Side-chain changes in a minibinder against a serine aminopeptidase S33 domain

The binder covers a surface made mostly of loops, with contributions from helices and a strand, on a serine aminopeptidase S33 domain-containing protein from Actinomycetota. This surface mixes aromatic and other nonpolar side chains with polar and charged ones. The binder, 94 residues long, meets it with its second and third helices.

Target sequence: MSDAVEVDSVDGLKLEAEIDVPETLGGALLLCHPHPQMGGTMNAPLLLALRDRLVAGGWGVLRFNYRGIGSSEGETGTGGPEEGDARGALRRLRQLCPGVPMAVAGWSFGAGVALRILPREPALEAVVAIAPSVRGKEGVTIPVPAAHEVRATAPILVVCGERDEQVSPADARAWAESVPTARYVEVRGANHFFWGQYDRLGDTVASFLDEIL

Starting binder sequence: MTAEEALEVIAAMPRAGPYDLLKMAWGVQLYMGELLLGVDRRGRASRRDRAELQRLLNRADDLLNKAADGRASPREIRELQDVVRRFSELARRN

Predicted structure:
Amino acid sequence: MSDAVEVDSVDGLKLEAEIDVPETLGGALLLCHPHPQMGGTMNAPLLLALRDRLVAGGWGVLRFNYRGIGSSEGETGTGGPEEGDARGALRRLRQLCPGVPMAVAGWSFGAGVALRILPREPALEAVVAIAPSVRGKEGVTIPVPAAHEVRATAPILVVCGERDEQVSPADARAWAESVPTARYVEVRGANHFFWGQYDRLGDTVASFLDEIL
Amino acid sequence: MTAEEALEVIAAMPRAGPYDLLKMAWGVQLYMGELLLGVDRRGRASRRDRAELQRLLNRADDLLNKAADGRASPREIRELQDVVRRFSELARRN
Repeated sequence: MSDAVEVDSVDGLKLEAEIDVPETLGGALLLCHPHPQMGGTMNAPLLLALRDRLVAGGWGVLRFNYRGIGSSEGETGTGGPEEGDARGALRRLRQLCPGVPMAVAGWSFGAGVALRILPREPALEAVVAIAPSVRGKEGVTIPVPAAHEVRATAPILVVCGERDEQVSPADARAWAESVPTARYVEVRGANHFFWGQYDRLGDTVASFLDEIL
Repeated sequence: MTAEEALEVIAAMPRAGPYDLLKMAWGVQLYMGELLLGVDRRGRASRRDRAELQRLLNRADDLLNKAADGRASPREIRELQDVVRRFSELARRN
């Protein structure tokens, strides 16, 4: 059962969010949604499917809307300001789900956000980047961190659909191969949206995240 | 988003600039993903209907990517509308 909560971004903006806490809490997961100007919100189908799978596996899951989306204050950016939103959400997640390992997962734009906050958030024990826009796209999203900028020891899972035509699976694979703690998984037959593959994606993500429990 | 709204978005794509095309394509793609999630959660679709839903999705994805790049012909835009309409009708029945 989802409960509405509020997140304070690092710059003080109030952001709309929802928390799902399982009966037995084993871990805490933040979900970062795709770009709002492309229709992304905390309720994107992929994120709801991940939430369902991970809550069933003992994870508390926080979903939030970036600045300028839904009832969240402020205006959308191209990834930089949204890092502060995710970092504020992570603080809120710690409050809501104390004493358990903490991770973040993001899709597309949100994968970039998740990867960019990792060097600044040593409490994160794992990161999942689903279909990251490695090189970025002008006016849409900034790129992921360069491999040398990822100085954390936390494991990273990078997942792309084999048929993804919006971001380059080859670029994502190369990025993961250049980061010592990262693994790459390609989902055969999946596109950028993972249509018909949510159970397979969820199992892949859950299997990886459960390693830190 | 409704089926009618998705079809209206598709109809508008030939007149849109590059940023708007990307946003429009994403909107339709998220709409279709939402419907398929619902179908799969309800678990009522026959093997035949589920396969047809997947076929329509794959075709729509190909056409939406072309449209987002500004490369879809008027015929391909009409096909995209037909595919999305058929997908929506079949999803609703399941």

All structures and outcomes here are computed rather than measured, and real binding may differ. Each round alters the parent, meaning the best design so far.

1. The first round combines Q29N in binder helix 2 with Q54I in helix 3. Q29 hydrogen-bonds to target Q166, lies against F193 and W195, and has a backbone hydrogen bond with W195, while Q54 only grazes target W195 and G196. The predicted effect on binding is strongly favorable, and the variant becomes the parent. N29 keeps both aromatic contacts without the hydrogen bonds, I54 settles against target G196, and binder Y19 gains a hydrogen bond to the backbone of target G139. A better fit of the shorter side chain or the new nonpolar contact could be responsible, but the two changes cannot be separated.

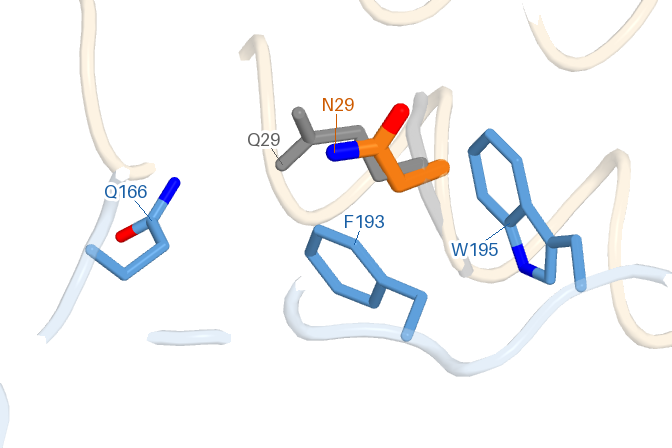
Binder change Q29N beside target Q166, F193 and W195, with the old side chain in gray, the new one in orange and target residues in blue. Throughout, dashed lines are the polar contacts of just the one model drawn; the description keeps to bonds found in a majority of the models.

2. W26M replaces a helix 2 tryptophan that touches target P34, M38, W107, H192 and F193 and hydrogen-bonds to Q166. The change is predicted to hurt binding greatly, so W26 stays. Methionine reaches only target M38 and F193, and the hydrogen bond is gone. A slim, flexible chain probably cannot fill the space that the broad indole ring occupies.

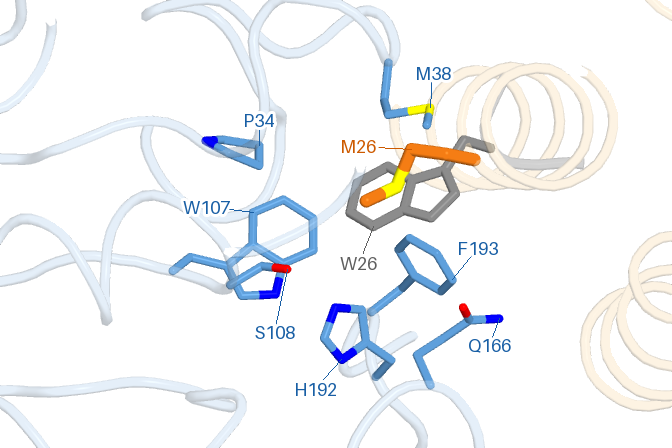
Binder change W26M among target P34, M38, W107, Q166, H192 and F193.

3. N29A trims the asparagine that rests on target F193 and W195. In this variant, the modelled bond with the target is stronger than in the parent, and A29 is carried forward. Alanine retains both contacts. Binder Y19 trades target G139 for V140, and binder L37 regains a contact with target Y198 lost in round 1. A methyl group seems sufficient beside these rings, and it may avoid the cost of burying an amide with no partner on the target.

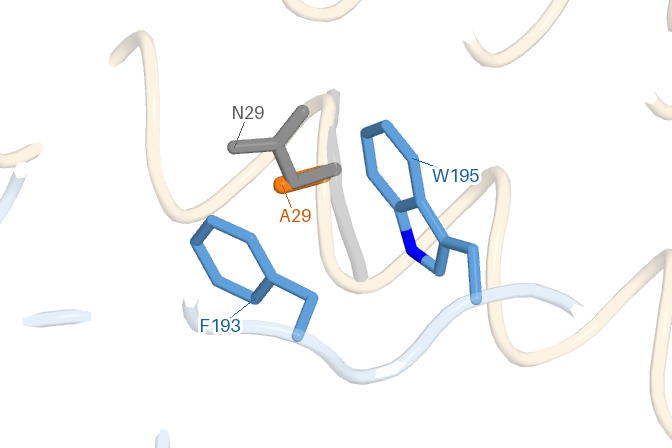
Binder change N29A beside target F193 and W195.

4. Y19A and D61E come together. Y19, in helix 2, hydrogen-bonds to target Q37 and touches M38 and V140. D61, in helix 3, forms a salt bridge with target R163, hydrogen-bonds to N191 and touches W195. The sequence containing both changes is expected to bind more loosely and is set aside. A19 has no steady contact, whereas E61 keeps the partners of the aspartate. The loss could come from the missing ring or from a poorer fit of the longer acid.

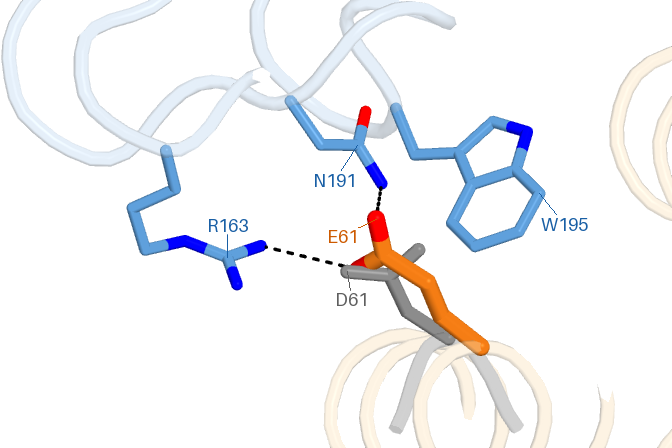
Binder change D61E beside target R163, N191 and W195.

5. L22F and G33M enlarge two helix 2 residues. L22 lies against target M38 and V140, and G33 just brushes target P45, W195 and Y198. The computed effect is strongly unfavorable, and the parent stands. F22 keeps only target M38, while M33 reaches target P45, W107, F193 and Y198. Added contact need not mean a better fit, and either bulky group may crowd the helix against the target.

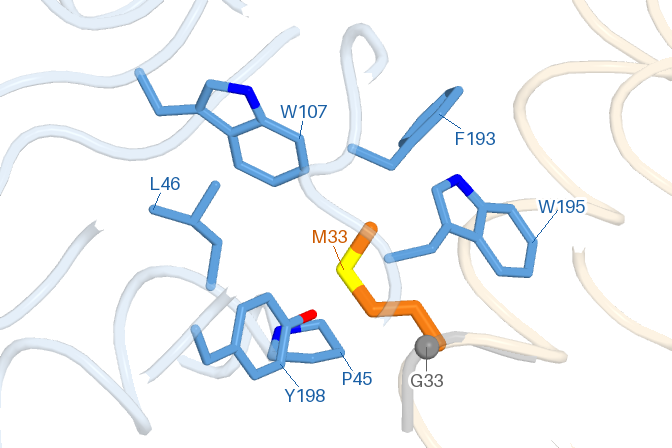
Binder change G33M among target P45, W107, F193, W195 and Y198.

6. D61F puts an aromatic ring in place of the aspartate that engages target R163, N191 and W195. The change hurts predicted binding severely and is dropped. F61 still touches target N191 and W195 but makes neither the salt bridge nor the hydrogen bond. Nonpolar contact apparently cannot replace the polar interactions here.

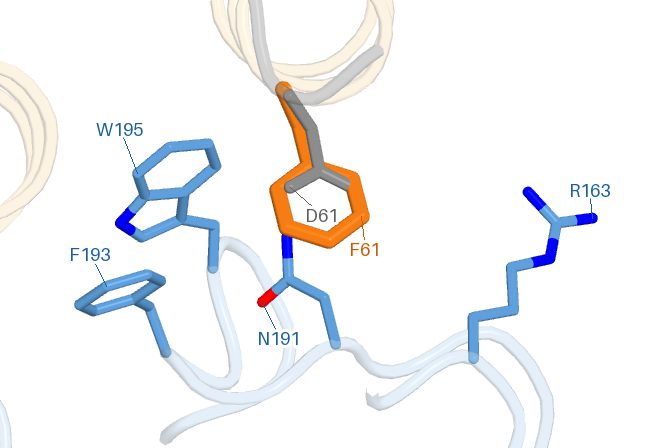
Binder change D61F beside target R163, N191, F193 and W195.

7. L57F alters a helix 3 leucine that leans on target W195. In this variant, the predicted association is far weaker than in the parent, so L57 remains. Phenylalanine touches the same tryptophan, and the contacts do not explain the loss. One possibility is that the rigid ring is too bulky for the space.

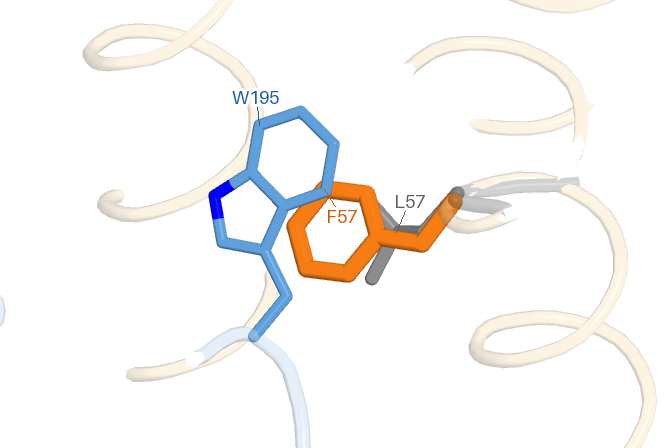
Binder change L57F beside target W195.

8. K23H is paired with W26Y in helix 2. K23 rests on target M38, while W26 sits among target P34, M38, W107, S108, H192 and F193 and hydrogen-bonds to Q166. The sequence containing the pair is predicted to bind much more loosely and is not kept. H23 adds a hydrogen bond to the backbone of target Q37. Y26 touches target P34, H35, M38 and F193 but loses W107, S108, H192 and Q166. Round 2 makes the missing indole a likely cause, though H23 may contribute.

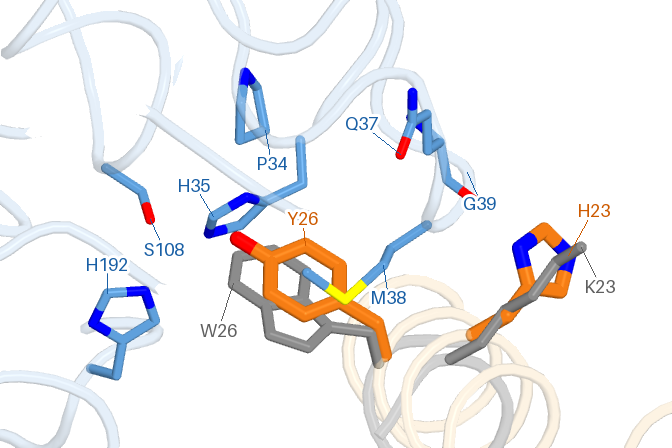
Binder changes W26Y and K23H near target P34, H35, Q37, M38, S108 and H192.

9. G33S adds a small polar side chain where glycine makes only glancing contact with target P45, W195 and Y198. The expected effect on binding is favorable, and S33 joins the parent. Serine touches target P45 and hydrogen-bonds to W195, and binder M32 now meets that tryptophan too. The hydroxyl probably helps by filling a small gap while finding a polar partner, and serine also suits a helix somewhat better than glycine.

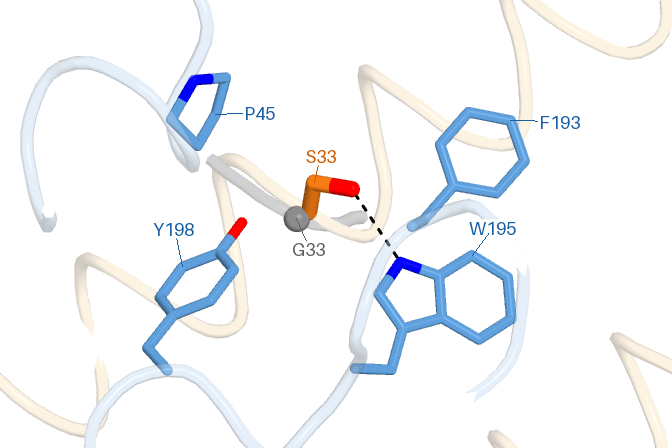
Binder change G33S among target P45, F193, W195 and Y198.

10. L22S and W26L alter the leucine on target M38 and V140 and the tryptophan whose target partners include W107, Q166 and H192. Together the changes are predicted to hurt binding badly, and the parent is retained. S22 exchanges its nonpolar contacts for a hydrogen bond to target K137, and L26 reaches only target M38 and F193. Leucine thus resembles methionine in round 2, which suggests that the site is again underfilled, although the share due to S22 is unknown.

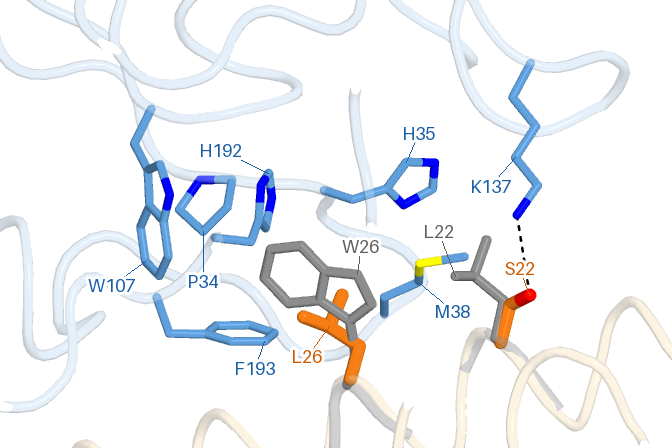
Binder changes W26L and L22S near target P34, M38, W107, K137, H192 and F193.

11. L30P and E34D both fall in helix 2. L30 contacts target G39 and W107, and binder E34 skims target P45. In this variant, the computed bond with the target is far weaker than in the parent, and neither change is kept. The binder cannot be placed reliably on the target, so its new contacts are unknown. Proline lacks the backbone NH that a helix needs and may distort this one, but aspartate is also a poorer helix former than glutamate.

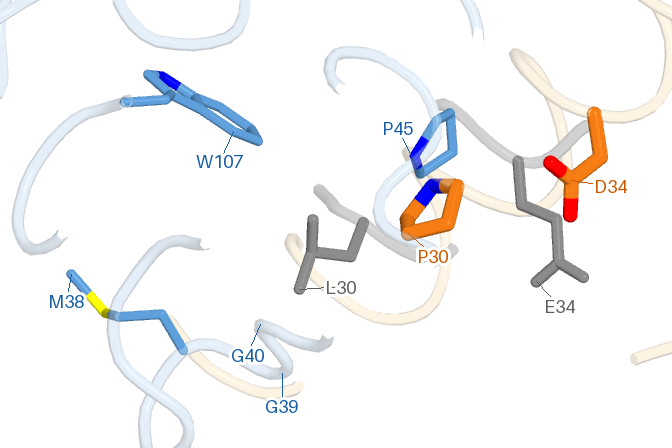
Binder changes L30P and E34D with target M38, G39, G40, P45 and W107.

12. Y19E and L57A replace the tyrosine on target Q37, M38 and V140 and the leucine on target W195. The sequence containing them is expected to bind about as tightly as the parent, which stays in place. E19 makes no lasting contact, while A57 still touches target W195. Unless the changes offset each other, neither original side chain is essential. This hints that D61E contributes to the loss in round 4.

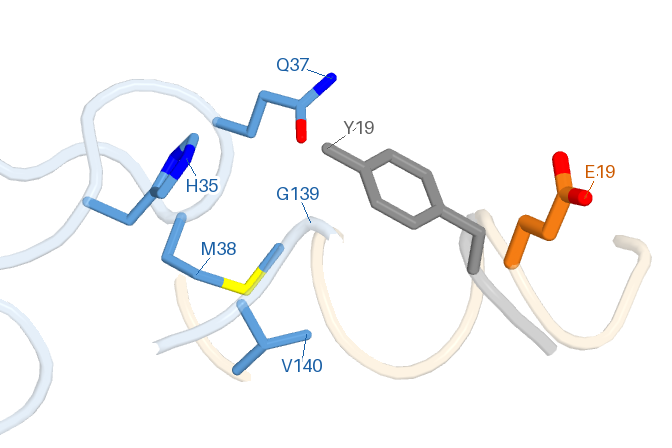
Binder change Y19E near target H35, Q37, M38, G139 and V140.

13. S33N is combined with E34F. S33 touches target P45 and hydrogen-bonds to W195, while binder E34 scarcely reaches that proline. The predicted effect is highly unfavorable, so the parent is unchanged. Both new side chains touch target P45, and N33 hydrogen-bonds to target Y198 instead of W195. Binder A29 and M32 lose their contacts with target W195. The added bulk may ease the helix away from that ring, though either change could be responsible.

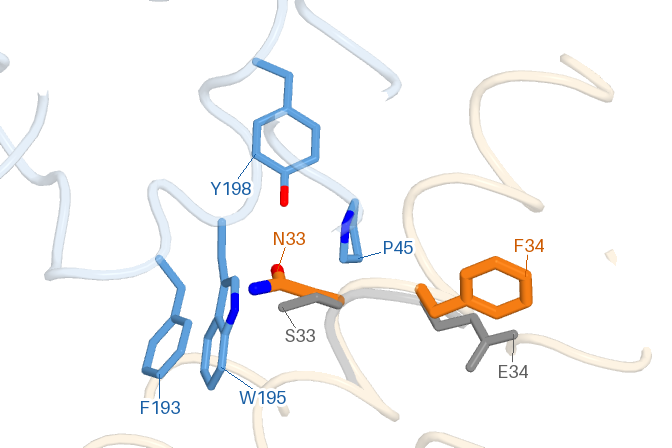
Binder changes S33N and E34F beside target P45, F193, W195 and Y198.

14. K23D shortens the side chain lying on target M38 and reverses its charge. The change hurts modelled binding sharply, and K23 is kept. D23 still touches target M38, but binder Y19 loses that methionine and binder L22 loses target V140. The long lysine chain may support this end of the interface better than a short acid, and charge or helix stability could also matter.

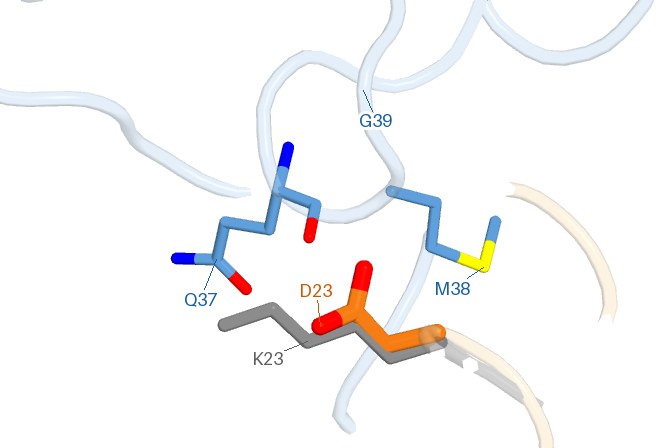
Binder change K23D beside target Q37, M38 and G39.

15. L57E places an acid where leucine meets target W195. In this variant, the predicted bond with the target is about as strong as in the parent, so the change is not adopted. E57 makes only faint contact with target W195 and G196. As round 12 also suggests, close nonpolar contact from this position seems to add little.

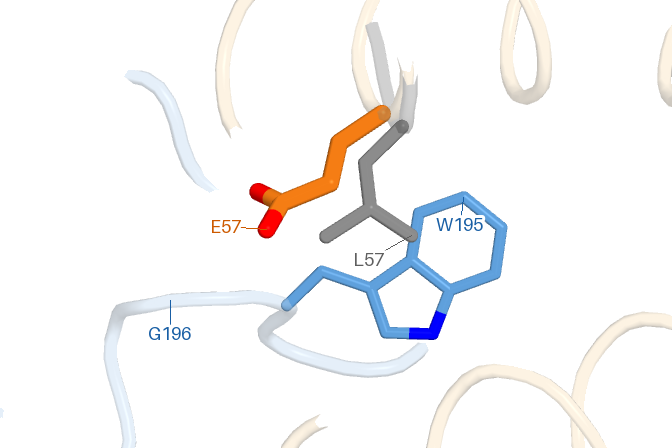
Binder change L57E beside target W195 and G196.

16. D61L replaces an aspartate that, in the current parent, hydrogen-bonds to target N191 and touches W195. The sequence containing it is predicted to bind far more loosely and is discarded. L61 contacts target N191, F193 and W195 without the hydrogen bond, and binder W26 loses its hydrogen bond to target Q166. Since this parent shows no salt bridge to target R163, the missing bond to N191 is a plausible cause shared with round 6.

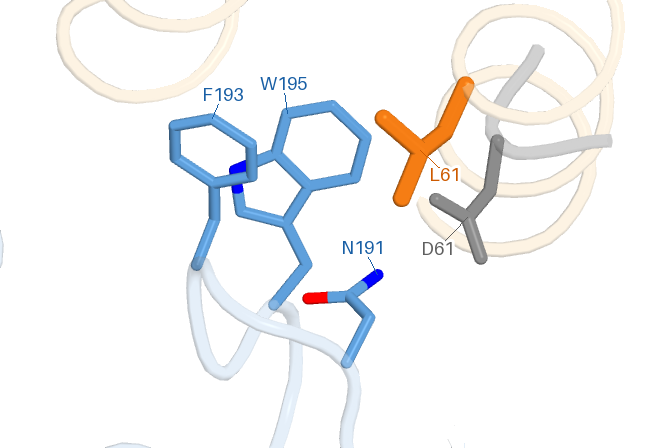
Binder change D61L beside target N191, F193 and W195.

17. L36I in helix 2 accompanies L57K in helix 3. L36 lightly brushes target W195 and G196, and L57 rests on the same tryptophan. The computed effect is strongly unfavorable, and the parent stands. No dependable arrangement of the complex emerges, so contacts cannot explain the result. The β-branched isoleucine might strain its helix, or lysine might be poorly tolerated where glutamate is accepted.

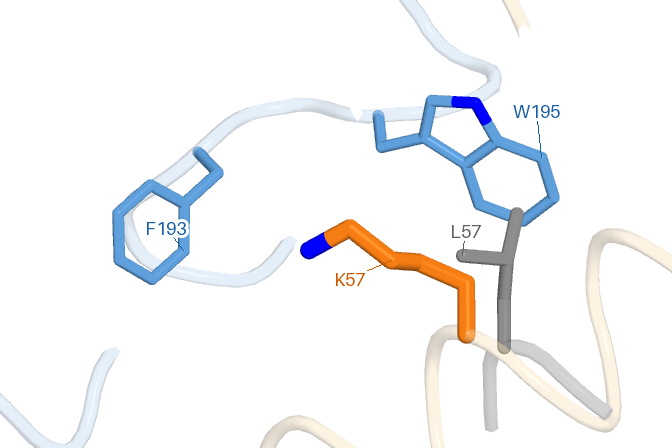
Binder change L57K with target F193 and W195.

The best design overall is the parent formed in round 9, which differs from the start by Q29A, G33S and Q54I. It is predicted to bind far better than the starting design, and its interface is modelled with confidence.

Final binder sequence: MTAEEALEVIAAMPRAGPYDLLKMAWGVALYMSELLLGVDRRGRASRRDRAELIRLLNRADDLLNKAADGRASPREIRELQDVVRRFSELARRN

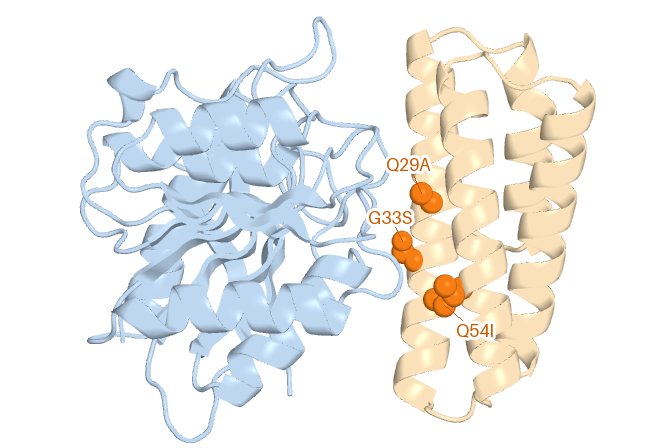
The whole final complex, with the target in pale blue, the binder in pale orange and the side chains that differ from the start as orange spheres.

Against this target, the predictions favor a binder anchored by W26 in helix 2 and D61 in helix 3. The tryptophan spans a site lined by target M38, W107, H192 and F193 and hydrogen-bonds to Q166, while the aspartate hydrogen-bonds to target N191. Lysine is much preferred to aspartate at binder position 23. Where helix 2 passes target W195, small side chains do best: alanine at 29 for nonpolar contact and serine at 33 for a hydrogen bond. Binder I54, L22 and L30 belong to the best design, although none is tested alone.

The predictions disfavor smaller replacements for W26, nonpolar residues at 61 and phenylalanine at 57. On the weaker evidence of paired changes, they also argue against proline at 30 and larger residues at 33. Binder positions 19 and 57 appear to allow more freedom, since each can give up close contact with little predicted cost.